Designing a nanobody against SecB

A helix-borne tyrosine stands out at this site on the preprotein translocase subunit SecB from Planococcaceae. The site also includes strand leucines and a cluster of helical glutamates. Every structure here is a model, and every verdict on binding comes from computation rather than experiment.

Target sequence: MKDPVIKFKGYSIQQMIYQKVDSKEGSPSSKLNLSCGISEDMKFGKIIITVEFINSEVQILLTVEGLFDVKGVESKESIEEFLTVNGTAIVYPYVRSIMSMVSSLDSNNAIILPTINTTNFID

Starting nanobody: QVQLQESGGGLVQPGGSLRLSCAASGSISNILLTGWYRQTPGNQRELVATIFMGGSTRYADSLKGRFTISRENAENTVYLQMNSLKPEDTAIYYCKYVRLDIDSGVETYWGQGTQVTVSS

Here is the predicted structure of the unmutated complex.
């Protein structure tokens, strides 16, 4: 019956920091912070997810903002409920994908194929 | 590992008031919402009130104006102020926390429940 009332418009990386750490002491930790916002005219919503991940090798800080259009007339509580539940579910997988990709970019385990000589293929 | 401890239930006369509290033990962050539910024998739990991470609240329609949910800022404690209590409010009241964990995604925690009995 109804068109989607709140539409995801995309996300953007607000901050990304990747730093090698040289300490083997200290506990690994991960922290996640969420916040949301609704524009004063209640036509836009956002959700902000910040991840801090620290282990013995790396410190990563990532902040991602998801943006949403509010179509039609909605109460503030309905918009916030959507952002809290649906907005998080929409944006968090991007955060997870970005964290996975960044953490896998270290070349320590890169596969380097050998060179090959093609002049001998014809026999 | 989060544990929820409800308190504030008990026996009260019709028209009376109670304040329930729910404290989360341990380190908990990224709370998407917290809320109160209630359950009578033979029925499913029903929503009483929710407070979202941004502070907006939602209440079951039948409770309009009688119940107020609130939380302590920087605290892992949520409250339910129940006024003008009626016998039909007799139930076990459960608190619920929903959070986002970096590894497992959405996690839901329920308290053990606290009995509220409204009788003349």

Numbering is sequential along each chain, not by an antibody scheme. Initially, the binder's CDR1 loop lay against target Leu32, Leu34 and Thr84, CDR2 faced target Glu80 and Glu81, and CDR3 reached the tyrosine, Tyr92. All mutations were in the binder, and each mutant was compared with the parent sequence, the best design up to that point.

1. Leu32Tyr/Leu33Asp ranked far worse. These CDR1 leucines had both touched target Thr84, and binder Leu32 had also met target Leu34 and Thr88. The mutant could not be placed reliably, perhaps because a bulky ring and a charge suited this largely nonpolar surface poorly.

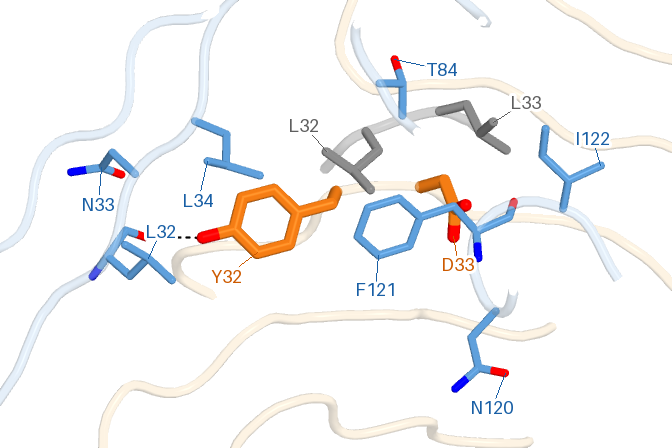
Leu32Tyr/Leu33Asp near target Leu32, Leu34 and Thr84, with old side chains gray, new ones orange and target residues blue. Each close-up shows one of several predicted models, with close polar atoms joined by dashes; the text follows the consensus of the predictions, so the two can differ.

2. Arg58Trp/Asp103Asn was predicted to be tolerated, ranking about level with the parent sequence, which was kept. CDR2 lost its salt bridge to target Glu81 and the tryptophan found no lasting partner, so that bridge seemed dispensable here. Binder position 103, in CDR3, remained peripheral.

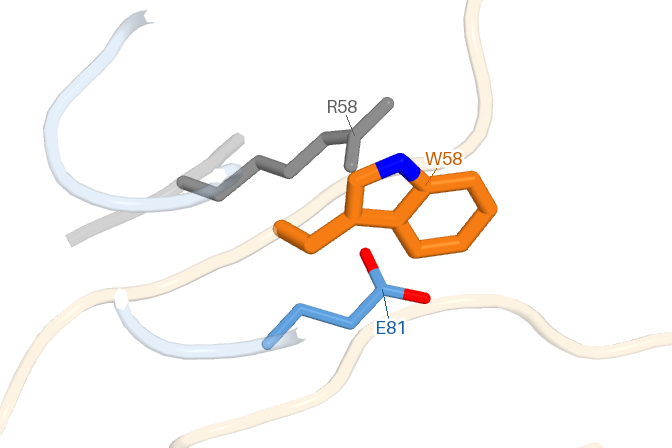
Arg58Trp beside target Glu81.

3. Phe52Leu/Ile102Glu increased predicted affinity and became the parent sequence. In CDR2, the smaller leucine kept the ring's contacts with target Glu80, Glu81 and Thr84. In CDR3, glutamate traded packing on target Ser30 and Leu32 for a hydrogen bond to that serine, retaining the backbone bond to target Tyr92. Binder Leu33 now met target Glu81 and Val85, and binder Thr50 bonded to that glutamate, although binder Asn30 lost its bond to the strand. Either mutation could have supplied the gain.

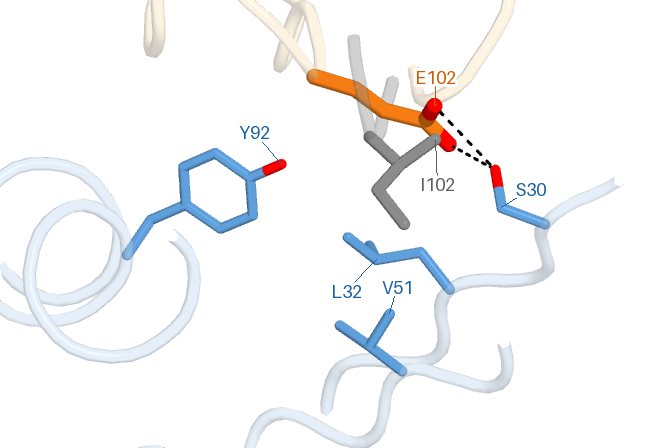
Ile102Glu among target Ser30, Leu32, Val51 and Tyr92.

4. Glu102Val/Gly105Phe was predicted to be severely damaging. Valine could not reproduce the side-chain bond to target Ser30, and a ring replaced a CDR3 glycine that had grazed target Tyr92. Crowding or loop strain was possible, but no dependable pose emerged to test either idea.

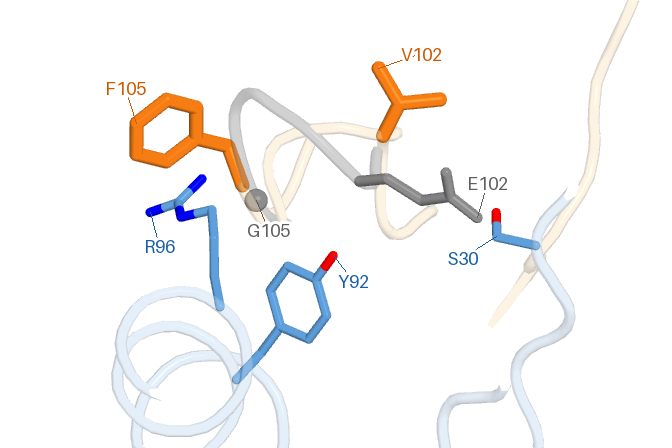
Glu102Val/Gly105Phe laid onto the earlier pose, near target Ser30, Tyr92 and Arg96.

5. With Leu33Arg/Asp101Leu, predicted binding was much weaker. The binder shifted, and Arg33 left the leucine's place on target Glu81 and Val85 to bond with the backbone of target Asn120 and Phe121 and form a salt bridge with Asp123. Binder Leu101 made no consistent contact. The new polar bonds apparently did not repay the lost helix packing.

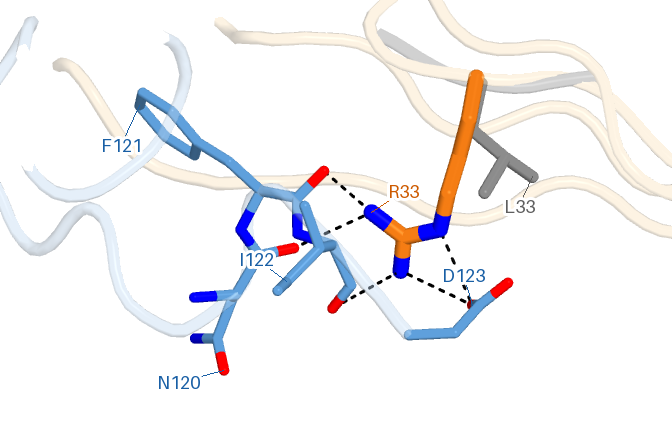
Leu33Arg near target Asn120, Phe121, Ile122 and Asp123, with the old binder laid onto the new pose.

6. Glu102Asp/Asp103Leu ranked worse. Aspartate, one carbon shorter than glutamate, lost the bonds to target Ser30 and Tyr92. It took over the backbone bond to target Arg96 from binder position 103, suggesting that CDR3 had slipped.

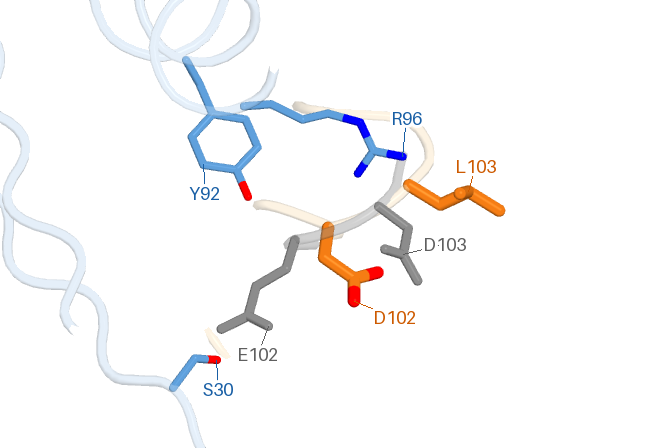
Glu102Asp/Asp103Leu with target Ser30, Tyr92 and Arg96.

7. Predicted affinity decreased sharply for Leu32Glu/Ser56Pro. A charge replaced the leucine resting on target Leu34 and Thr88, while proline removed a CDR2 hydrogen-bond donor to target Glu80. Either change might explain why the modelled placement was uncertain.

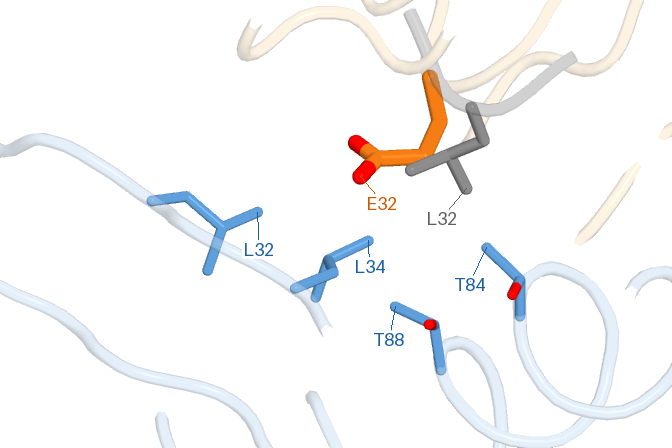
Leu32Glu near target Leu32, Leu34, Thr84 and Thr88.

8. Asp103His/Val106Thr was predicted to bind more weakly. The backbone bond from binder position 103 to target Arg96 disappeared, as did those from binder Glu102 to target Ser30 and Tyr92. Threonine, valine-shaped but more polar, kept contact with target Ala89 but not Thr88. CDR3 seemed to have loosened overall.

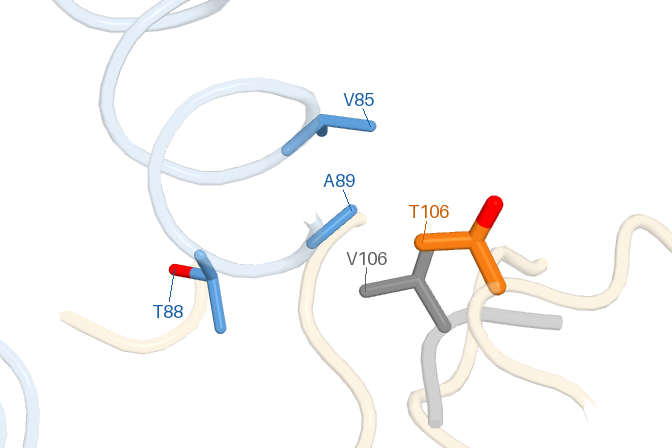
Val106Thr beside target Val85, Thr88 and Ala89.

9. Leu33Pro/Met53Leu ranked much worse and gave no trustworthy pose. Proline may have distorted CDR1 where it met target Glu81 and Val85, or branched leucine may have fitted target Leu34 less well than the flexible CDR2 methionine.

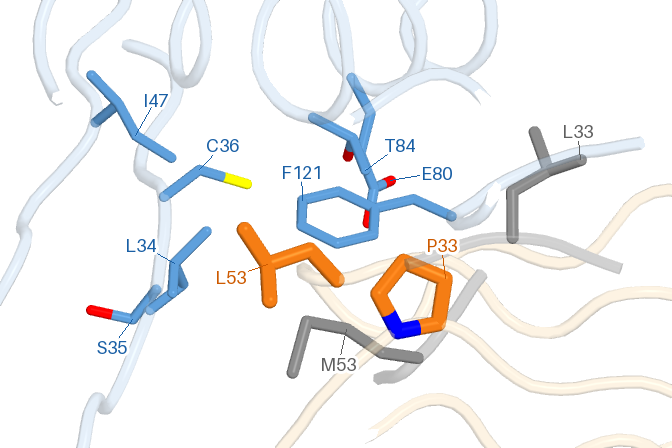
Leu33Pro/Met53Leu near target Leu34, Cys36, Glu80 and Thr84.

10. Gly54Ser/Asp103Arg was predicted to be advantageous and became the parent sequence. In CDR2, serine gained a hydrogen bond to target Glu80, where glycine had no longer made steady contact. Arginine kept the backbone bond to target Arg96 despite reversing the charge. Both mutations may have suited the generally acidic target, though neither was tested alone.

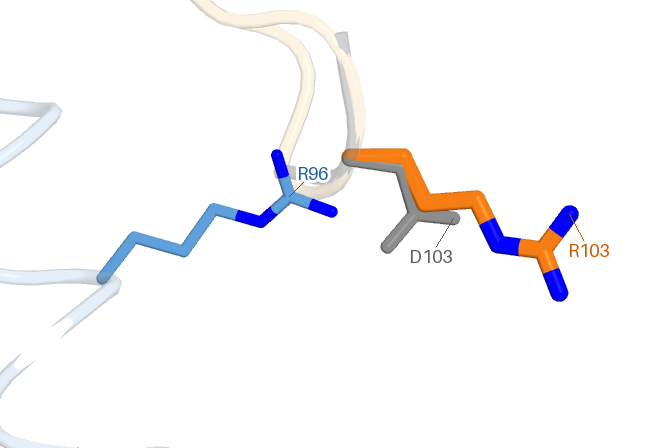
Asp103Arg beside target Arg96.

11. Thr50Asn/Leu52Phe decreased predicted affinity. Asparagine still bonded to target Glu81 but lost the threonine's packing, while the restored ring touched the same residues as leucine. The pose moved, and binder Ser54 and Ser56 lost their bonds to target Glu80, suggesting that larger side chains had displaced CDR2.

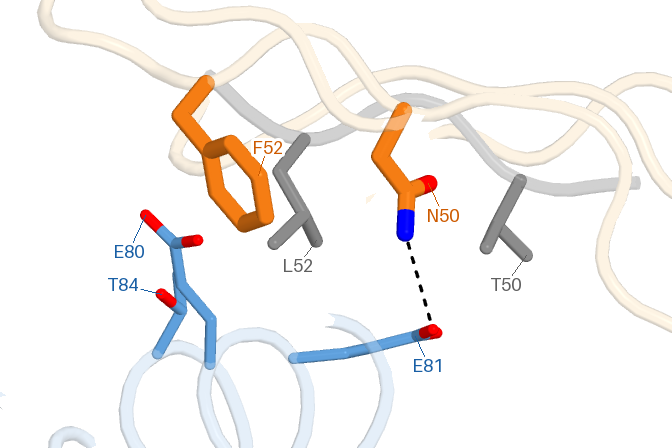
Thr50Asn/Leu52Phe against target Glu80, Glu81 and Thr84.

12. Thr34Gln/Glu102Tyr was predicted to bind more tightly and became the parent sequence. Tyrosine gave up the hydrogen bond to target Ser30 but packed against Ser30, Leu32 and Tyr92, preserving the backbone bond to the last. Its broad ring plausibly filled the space between strand and helix. Binder position 34, in CDR1, had no steady contact before or after, but an indirect contribution remained possible.

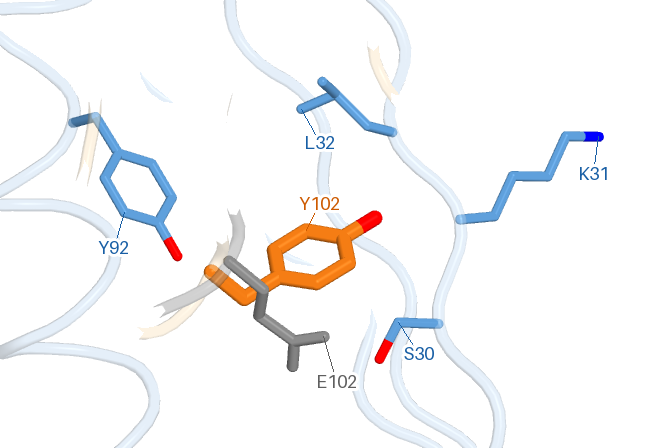
Glu102Tyr among target Ser30, Lys31, Leu32 and Tyr92.

13. For Leu33Phe/Tyr102Gln, predicted binding was far weaker. Glutamine recovered a hydrogen bond to target Ser30 but lacked the ring's packing. Phenylalanine touched target Glu81 and Val85 as leucine had, yet its bulk may have cost binder Thr50 its packing on that glutamate.

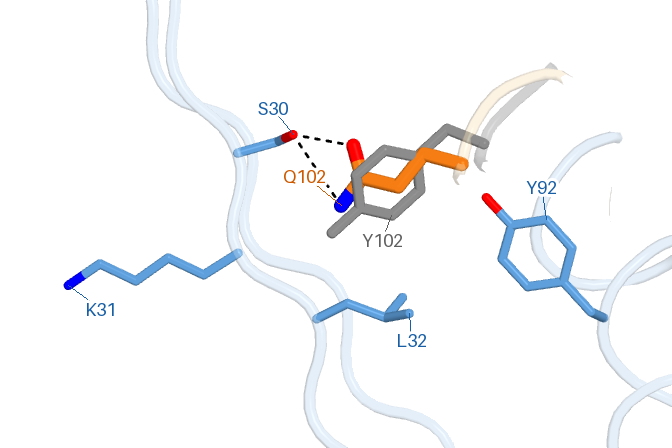
Tyr102Gln among target Ser30, Lys31, Leu32 and Tyr92.

14. Leu52Tyr/Tyr102Ile was predicted to be highly damaging. Binder Tyr52 gained a hydrogen bond to target Glu81, but binder Leu33 and Thr50 lost contact with it, again suggesting crowding. Isoleucine kept only the backbone bond to target Tyr92.

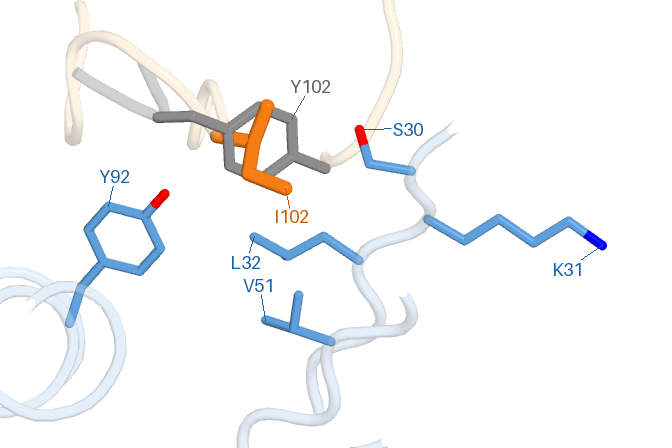
Tyr102Ile near target Ser30, Leu32, Val51 and Tyr92.

15. Arg58Tyr/Asp101Ile greatly decreased predicted affinity. Arginine had packed on target Glu77 and Ser78 and paired with Glu81, whereas tyrosine only skimmed the glutamates. Binder position 101 stayed marginal. Since mutant 2 had tolerated losing the salt bridge, either the arginine mattered more in this background or removing Asp101 did harm.

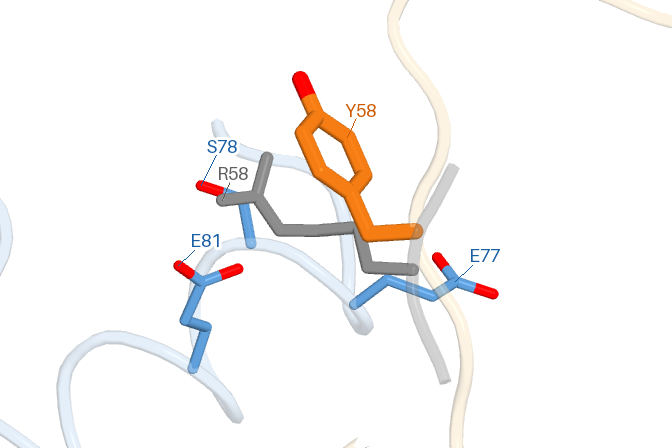
Arg58Tyr near target Glu77, Ser78 and Glu81.

16. Asn30Gly/Ser56Lys ranked far worse. Glycine removed a CDR1 contact with target Leu32. Lysine formed a salt bridge to target Glu80 but approached the like-charged target Lys76, and binder Ser54 lost its bond to the glutamate. Repulsion may have offset the new attraction.

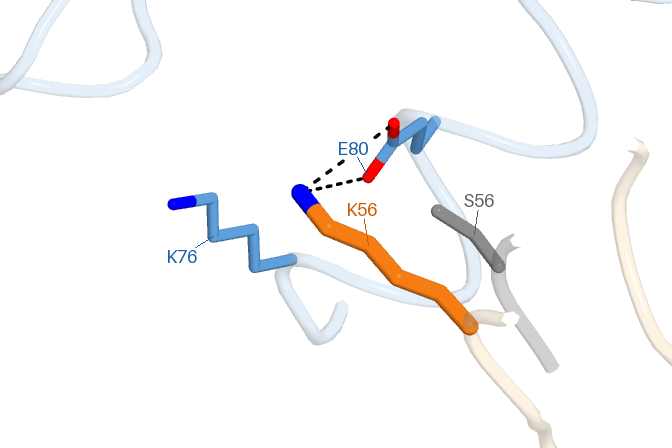
Ser56Lys with target Lys76 and Glu80.

17. Ser56Leu/Tyr102Leu was predicted to bind more weakly. Binder Leu56 packed on target Glu77 and Glu80 but could not replace the serine's hydrogen bond. Binder Leu102 kept contact with target Leu32 and Tyr92 but not Ser30. Either loss could have mattered.

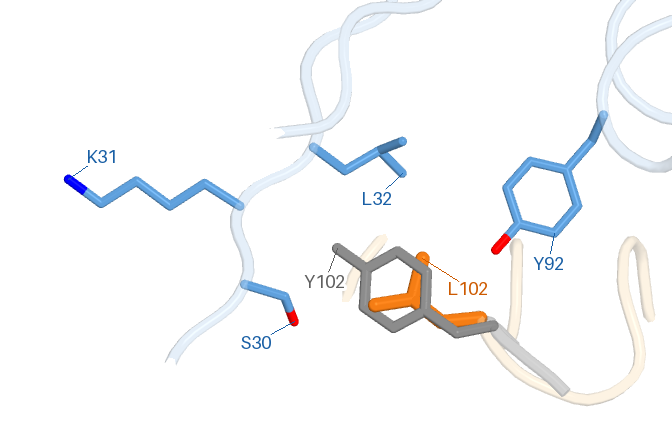
Tyr102Leu among target Ser30, Lys31, Leu32 and Tyr92.

18. Asp101Phe/Tyr102Val lowered predicted affinity. Phenylalanine, like aspartate, merely brushed target Tyr92. Valine retained the backbone bond to that tyrosine but packed only on target Leu32, probably being too short to span the gap.

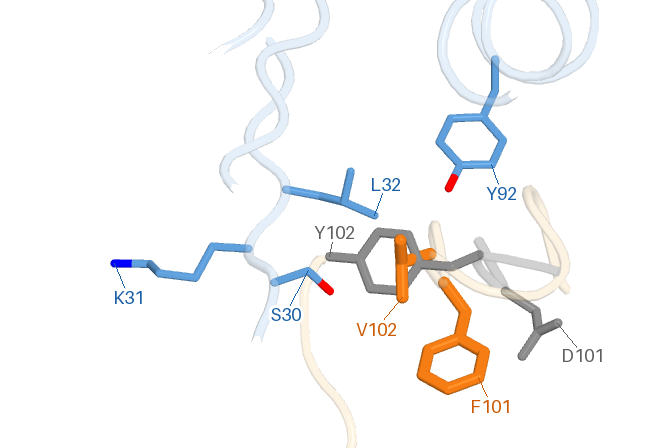
Asp101Phe/Tyr102Val near target Ser30, Lys31, Leu32 and Tyr92.

Mutant 12 was the best overall, carrying Thr34Gln/Phe52Leu/Gly54Ser/Glu102Tyr/Asp103Arg. It ranked far better than the starting nanobody, and its interface was predicted with confidence.

Final nanobody: QVQLQESGGGLVQPGGSLRLSCAASGSISNILLQGWYRQTPGNQRELVATILMSGSTRYADSLKGRFTISRENAENTVYLQMNSLKPEDTAIYYCKYVRLDYRSGVETYWGQGTQVTVSS

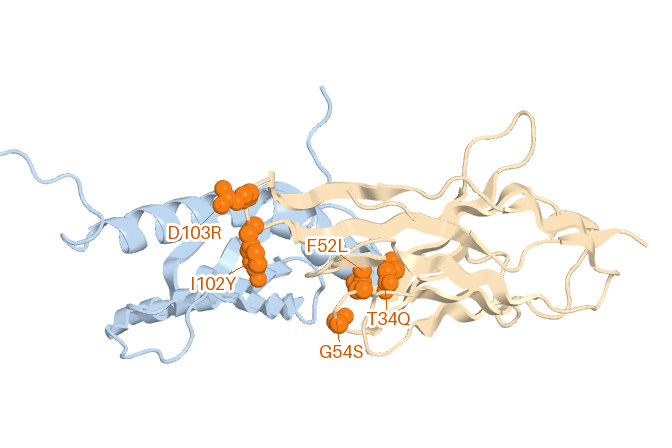
The final complex, with the target pale blue, the binder pale orange and side chains that differ from the start as orange spheres.

Because mutations came in pairs, preferences at single positions are inferences. The predictions favor a nonpolar core of binder Leu32, Leu33, Met53, Leu100 and Val106, covering target Leu32, Leu34, Val85, Thr88 and Ala89. They favor tyrosine at binder position 102, packed between target Ser30, Leu32 and Tyr92, with CDR3 backbone bonds to target Tyr92 and Arg96. Against target Glu80 and Glu81, they favor small hydroxyl side chains at binder positions 50, 54 and 56, leucine at 52 and, less certainly, arginine at 58.

The predictions argue against charges or rings at binder positions 32 and 33, proline at 33 or 56, rings at 52, longer side chains at 56 and nonpolar replacements for Asp101. They also warn against gaining a salt bridge or hydrogen bond at the expense of neighboring contacts.